# Engineering an Antibody Fv Against an HPr Family Protein

A tyrosine, preceded in its helix by two lysines, is the only aromatic residue in this site on the HPr family phosphocarrier protein of a Lachnospiraceae bacterium. All structures and binding changes described here come from computational prediction, not measurement.

Target sequence: MTDIPVLLNDKDQIEKFVQINSSLECQVDVSDGRISINGKSIIGLLSLSLFDPLHVSLIGENINVSKVVSAYKKYNLIA

Starting Fv: VH: EVQLLESGGGLVQPGGSLRLSCAASGLTLSRQTLTWVRQAPGKGLEWVSGINNRNGDIYYADSVKGRFTISRDNSKNTLYLQMNSLRAEDTAVYYCAKLDVDLEVFAYWGQGTLVTVSS VL: DIQMTQSPSSLSASVGDRVTITCRSSQGVLFFLAWYQQKPEKAPQSLIYAASNRASGVPSRFSGSGSGTDFTLTISNLQPEDFATYYCQQLVDETDTFGGGTKVEIK

Predicted structure:
């Protein structure tokens, strides 16, 4: 079960988040607790409440979750 | 117009200690990822140690773990590398570098400071 | 640790040639791969970021490609000023490891 907490405080973090997610072949779901949207869509992310941590789920086969988490952590996206 | 300036290099005997400094200008060190990279004479680049400015996590290459300590003084806008128990293989030019988070590359480098470990 | 293997370790080529340098990581690094150029007695300079994007001021004869574990740097129409050593670096995690370098010598 994948639930990665992220916090996106500014435009640069949002852009980096979408850039990383878009490089992944798997589906990326992002939830603010109320709704879920496509984590590869910058427009979708703007419909979320970005003041609180978001919940990222990686959906698919053969996902290197640890590398995705490492990238999120290095680029200051982990909540 | 970020500028990084290393200092503190010199000649030291094996087993000795040195502290390197990297003074930054044109930016504040908060929320910046900084690293030390070294290059032995005639050899390639070797990542040594880094600090993630956002969460403060510190990382070391296995070759220096337990002997080197990276630290930061935000009031002086300066990154440090304390090097203890120095060995001949630590002889190198030491660079400090700053990660450009948007580009995902170390876009800013200092000029380097030479550390020579010799009897 | 993620190990980065560059090949060749050195090469000689003529002005105008096309050269290709490869970099292979021991683990997937997504697109987090950078290339640097280093001239003698100088600090490295960024050349390519995110596997394929040229840094500011880098001539279009430099191109990067690849993802995951296998990456290439290509220099088209090699110029005298391209005499340098080239390094790849992974930036997917906090250990920021470099390849061993490729020295390009111009005849």
């Amino acid at each position: 079960m994948t639930d990665i907490p992220v916090l996106l405080n500014d435009k640069d973090q949002i852009e980096k988040f979408v850039q990383i997610n878009s490089s992944l072949e798997c589906q990326v779901d992002v939830s603010d607790g109320r709704i879920s949207i496509n984590g590869k869509s910058i427009i979708g992310l703007l419909s979320l409440s970005l003041f609180d941590p978001l919940h990222v789920s990686l959906i698919g086969e053969n996902i290197n979750v640890s590398k995705v988490v490492s990238a999120y952590k290095k680029y200051n996206l982990i909540a | 117009e970020v500028q990084l300036l290393e200092s503190g290099g010199g000649l030291v005997q094996p087993g000795g200690s040195l502290r390197l400094s990297c003074a930054a200008s044109g930016l504040t060190l908060s929320r910046q990822t900084l690293t030390w990279v070294r290059q032995a004479p005639g050899k390639g680049l070797e990542w040594v140690s880094g600090i993630n400015n956002r969460n403060g996590d510190i990382y070391y290459a296995d070759s220096v773990k337990g002997r080197f300590t990276i630290s930061r003084d935000n009031s002086k806008n300066t990154l440090y590398l304390q090097m203890n128990s120095l060995r001949a293989e630590d002889t190198a030019v030491y660079y400090c570098a700053k990660l450009d988070v948007d580009l995902e590359v170390f876009a800013y480098w200092g000029q380097g400071t030479l550390v020579t470990v010799s009897s | 640790d993620i190990q980065m293997t560059q090949s060749p370790s050195s090469l000689s080529a003529s002005v105008g040639d096309r050269v290709t340098i490869t970099c292979r990581s021991s683990q997937g690094v997504l697109f987090f791969l950078a290339w640097y150029q280093q001239k003698p007695e100088k600090a490295p300079q960024s050349l390519i970021y995110a596997a394929s994007n040229r840094a500011s001021g880098v001539p279009s004869r430099f191109s990067g490609s690849g993802s995951g574990t296998d990456f290439t740097l290509t220099i088209s129409n090699l110029q005298p000023e391209d005499f340098a050593t080239y390094y790849c670096q992974q930036l997917v995690d906090e250990t920021d490891t470099f390849g061993g370098g490729t020295k390009v010598e111009i005849k």

Residues are numbered sequentially along each chain, and antibody residues carry the label VH or VL. In the starting model, VH D57, VH E104 and VL D96 form salt bridges with target K73, K16 and K74, respectively, while VL F32 rests against target I20 and Y75.

## Trial 1

VL L91V is predicted to be beneficial. Both residues hydrogen-bond to target K74 and Y75 through the CDR-L3 backbone, but nearby VL D93 now gains a salt bridge with target K67. The shorter, beta-branched valine may subtly reposition the loop. This variant becomes the current lead.

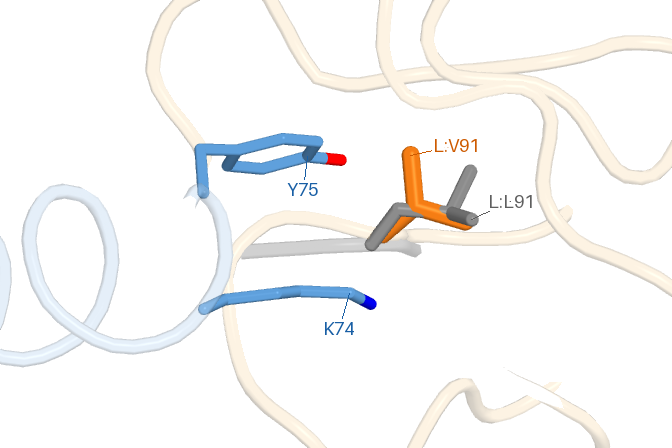
VL L91V beside target K74 and Y75, with the old side chain gray, the new one orange and target residues blue. Dashes in these pictures mark polar contacts in a single prediction; only those that persist from model to model count as bonds in the text.

## Trial 2

With VL G28R, V91G and D93N, computed binding goes down sharply, and no reliable complex emerges. In the current lead, VL G28 grazes target K67 and VL D93 pairs with it. Adding a cation and removing an acid probably suits that lysine poorly, while glycine may loosen the backbone that holds target K74 and Y75. These effects cannot be separated.

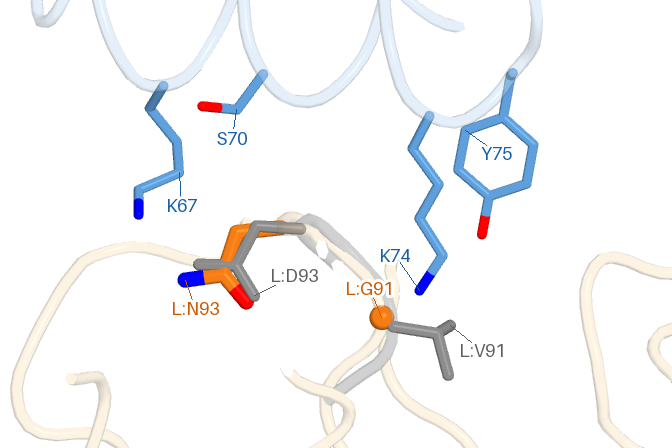
VL D93N and V91G, overlaid on the earlier pose near target K67, S70, K74 and Y75.

## Trial 3

VL Q27Y and E94R together are predicted to be strongly deleterious. VL Q27 had hydrogen-bonded to target K67, and VL E94 had lain against target K74. The variant cannot be placed with confidence, but a lost hydrogen bond or repulsion between arginine and lysine could contribute.

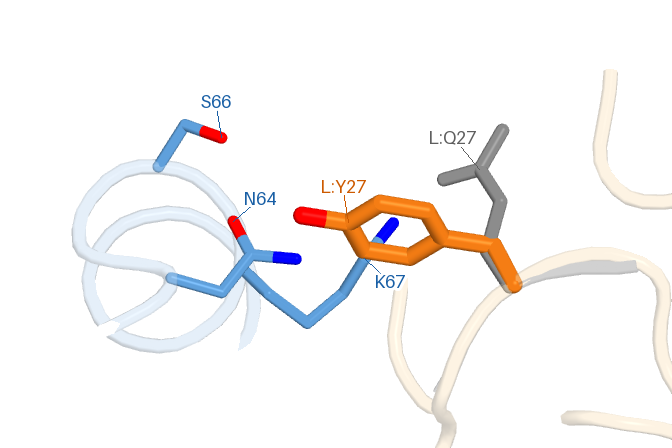
VL Q27Y, superimposed on the earlier pose beside target N64, S66 and K67.

## Trial 4

VL D96A is predicted to destabilize the complex severely. Alanine cannot keep the aspartate's salt bridge with target K74, and the binding orientation becomes uncertain. Because this change is made alone, it suggests that the CDR-L3 ion pair is an anchor.

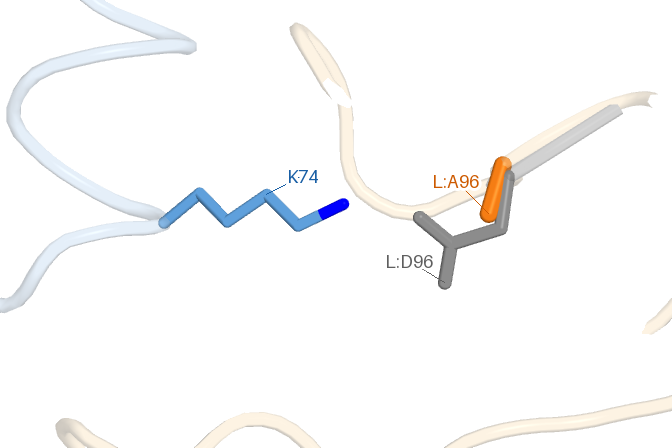
VL D96A, laid onto the earlier pose with target K74.

## Trial 5

VL E94K is computed to be highly unfavorable. The glutamate contacts target K74 without a salt bridge, and the variant has no dependable pose. Charges act beyond bonding distance, so a lysine here is plausibly repelled.

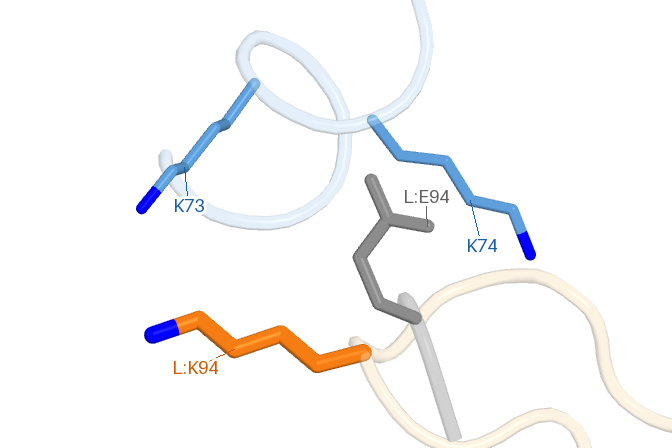
VL E94K, overlaid on the earlier pose near target K73 and K74.

## Trial 6

VH R54L with VL F31H and F32K is predicted to be about neutral. VL H31 trades packing against target Q19, I20 and S23 for a hydrogen bond to the S23 backbone. VL K32 only brushes target I20 and A71, and loses Y75. Meanwhile, VH L54 meets target Y75 and bonds through its backbone to N76, where arginine had packed. Gains and losses may cancel, and the current lead stays.

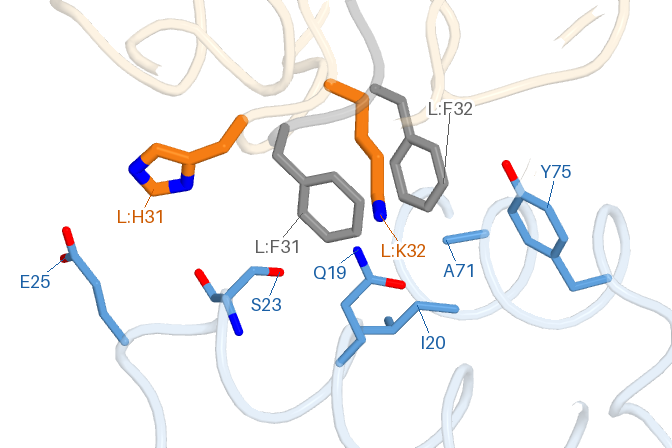
VL F31H and F32K among target Q19, I20, S23, A71 and Y75.

## Trial 7

Computed binding goes down steeply with VL D96L. The partner for target K74 is again removed, and no convincing pose remains. Since both small and large nonpolar side chains fail, the missing carboxylate is the likely cause.

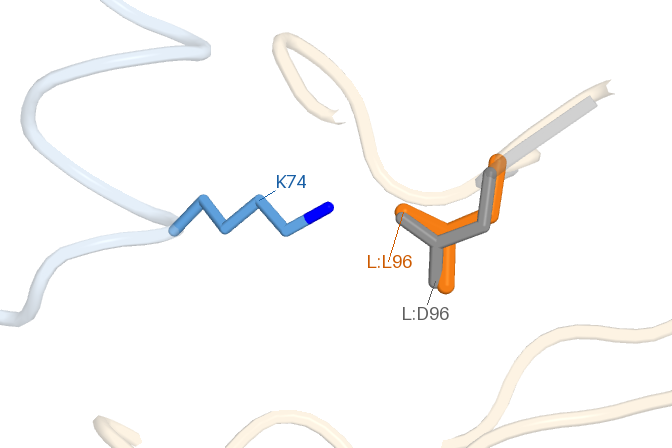
VL D96L, superimposed on the earlier pose with target K74.

## Trial 8

VH L99Q is predicted to be highly deleterious. This CDR-H3 leucine hardly reaches target K74 and Y75, so direct contacts do not explain why the complex becomes uncertain. It may instead support the loop's shape.

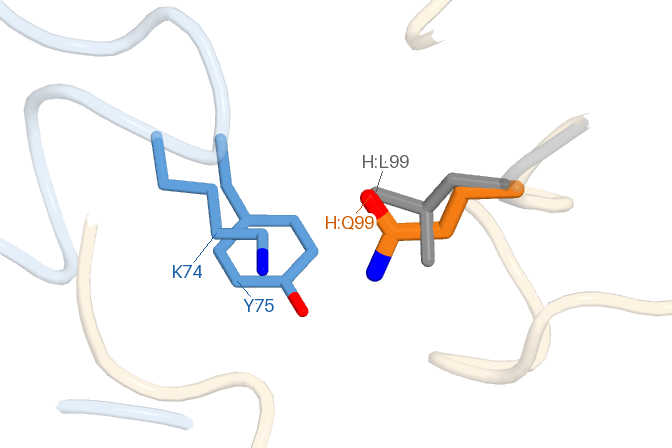
VH L99Q, laid onto the earlier pose near target K74 and Y75.

## Trial 9

VL G28E and F32M are together predicted to stabilize the complex. Where glycine scarcely met target K67, glutamate lies against both N64 and K67, bringing a complementary charge. Flexible, nonpolar methionine retains phenylalanine's contacts with target I20, A71 and Y75.

Among other shifts, VH R54 gains a salt bridge with target D10, while VH D57 loses its bridge with target K73. Neither CDR-L1 change can be credited alone, and both enter the current lead.

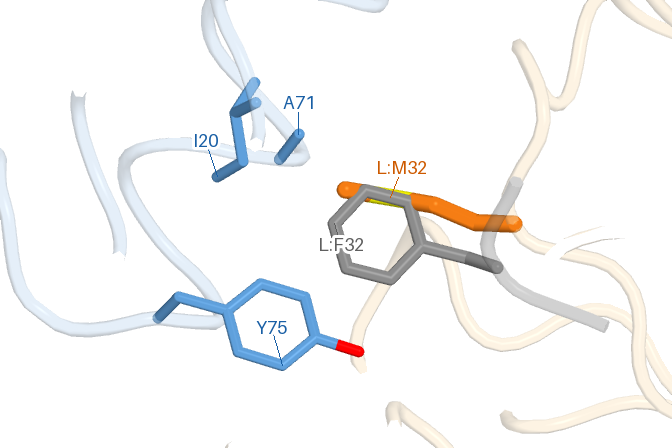
VL F32M with target I20, A71 and Y75.

## Trial 10

VH Y59R is computed to be strongly unfavorable. The CDR-H2 tyrosine only skims target K73, so little direct packing is at stake. The variant's pose is unreliable, but an arginine near that lysine could be repelled.

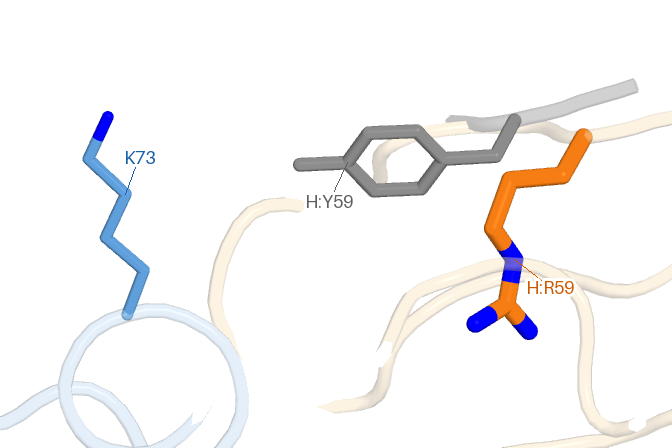
VH Y59R near target K73.

## Trial 11

With VH N55L and D102L, computed binding goes down. VH N55 lightly touched target N76, whereas its replacement finds no lasting contact. At VH 102, the backbone hydrogen bond moves from target Q19 to K16. Both leucines seem to add nonpolar surface without gaining packing, and neither is kept.

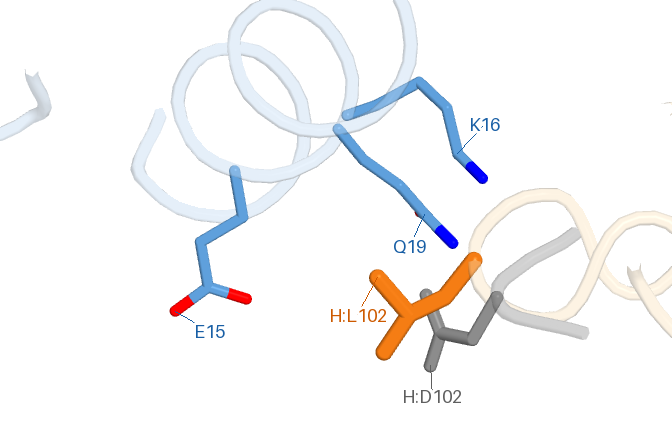
VH D102L beside target E15, K16 and Q19.

## Trial 12

VH D102G with VL E94D is predicted to destabilize the complex greatly. Previously, the VH D102 backbone bonded to target Q19 and VL E94 rested on target K74; the new contacts cannot be trusted. Glycine may make CDR-H3 too mobile, or aspartate may be too short to preserve the packing.

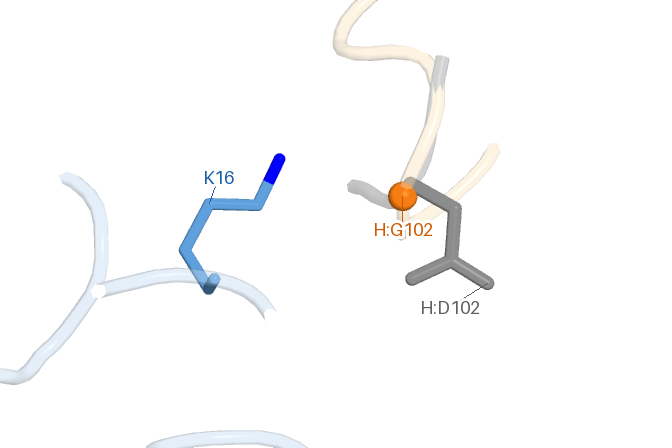
VH D102G, overlaid on the earlier pose with target K16.

## Trial 13

VL F31Y is computed to be favorable. The ring keeps its contact with target S23 and now both packs against and hydrogen-bonds to target Q19, although VH V101 loses its packing on target Y75. A hydroxyl-bearing ring plausibly suits this polar stretch of helix. The change joins the current lead.

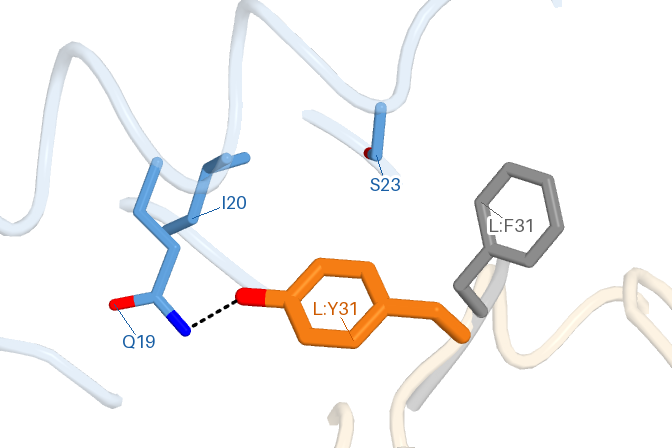
VL F31Y beside target Q19, I20 and S23.

## Trial 14

VH R54K is predicted to be roughly neutral. Lysine still touches target N76 but gives up arginine's salt bridge with D10 and packing against Q13. The hydrogen bond from VL Y31 to target Q19 also disappears, while VL E28 gains contact with target N64. The lost interactions appear dispensable, and the current lead keeps its arginine.

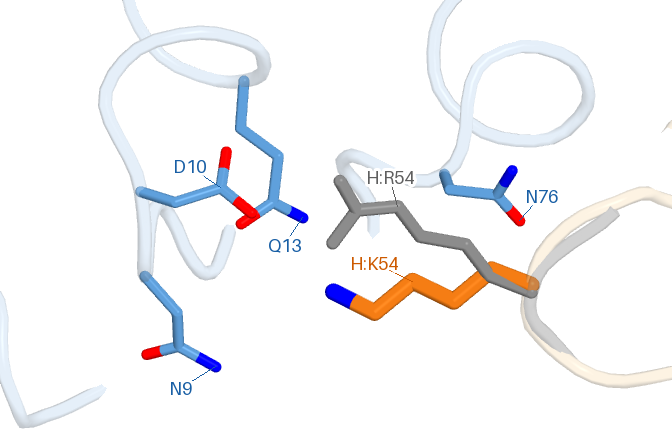
VH R54K with target N9, D10, Q13 and N76.

## Trial 15

With VH Y59E, VL D93E and VL E94Q, computed binding goes up. In the current lead, VL D93 holds only its backbone bond to target K74; the longer glutamate keeps this and restores the salt bridge with target K67. VL Q94 preserves the packing on target K74, suggesting that negative charge is optional there.

VH E59 makes no steady contact where tyrosine grazed target K73. Elsewhere, VH N55 gains a hydrogen bond to the target K73 backbone, while VH N53 and VL Y31 lose theirs to target N76 and Q19. All three changes are carried forward, their separate contributions unknown.

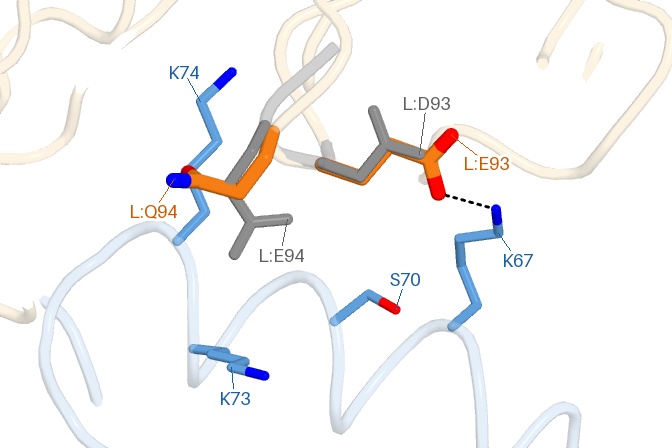
VL D93E and E94Q near target K67, S70, K73 and K74.

## Trial 16

VH D102F, VH E104S and VL E93Q are jointly predicted to be strongly deleterious. VH F102 removes an acid close to target D12 and rests against target E15. However, VH S104 and VL Q93 replace salt bridges to target K16 and K67 with hydrogen bonds. Losing those ion pairs may outweigh the new packing, though no change is isolated. The current lead stands.

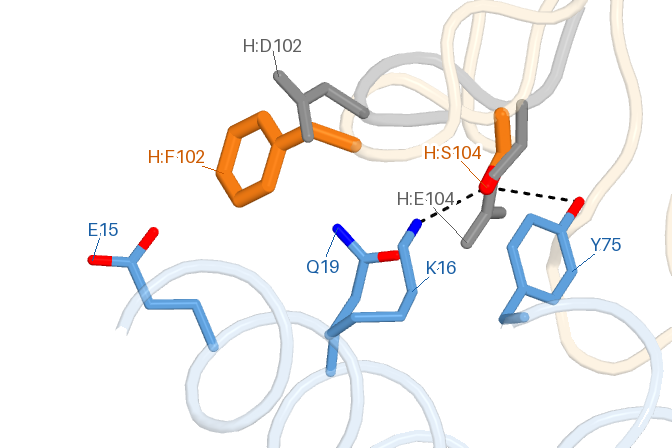
VH E104S and D102F among target E15, K16, Q19 and Y75.

## The final design and what the target favors

The best design comes from trial 15 and is predicted to bind far better than the starting Fv. It carries VH Y59E and VL G28E, F31Y, F32M, L91V, D93E and E94Q.

Final Fv: VH: EVQLLESGGGLVQPGGSLRLSCAASGLTLSRQTLTWVRQAPGKGLEWVSGINNRNGDIEYADSVKGRFTISRDNSKNTLYLQMNSLRAEDTAVYYCAKLDVDLEVFAYWGQGTLVTVSS VL: DIQMTQSPSSLSASVGDRVTITCRSSQEVLYMLAWYQQKPEKAPQSLIYAASNRASGVPSRFSGSGSGTDFTLTISNLQPEDFATYYCQQVVEQTDTFGGGTKVEIK

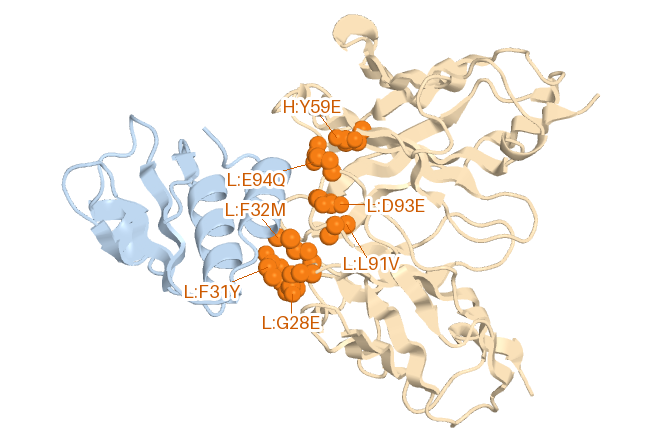
The final complex, with the target pale blue, the binder pale orange and side chains that differ from the start as orange spheres.

The predictions favor acidic side chains facing the target's lysines. The clearest case is VL D96 opposite target K74. VL E28 and E93 at target K67, and VH E104 at target K16, draw support from combined changes, while VH D57 pairs with target K73 in the final model.

Around these charges, the models favor valine at VL 91, whose backbone holds target K74 and Y75, and tyrosine at VL 31 against target Q19 and S23. They accommodate a nonpolar residue such as methionine at VL 32, over target I20, A71 and Y75, and glutamate or glutamine at VL 94.

The predictions argue against nonpolar residues at VL 96, positive charge at VL 94 or VH 59, and glutamine in place of VH L99. More tentatively, they disfavor glycine at VL 91 or VH 102, where the loop backbone itself meets the target.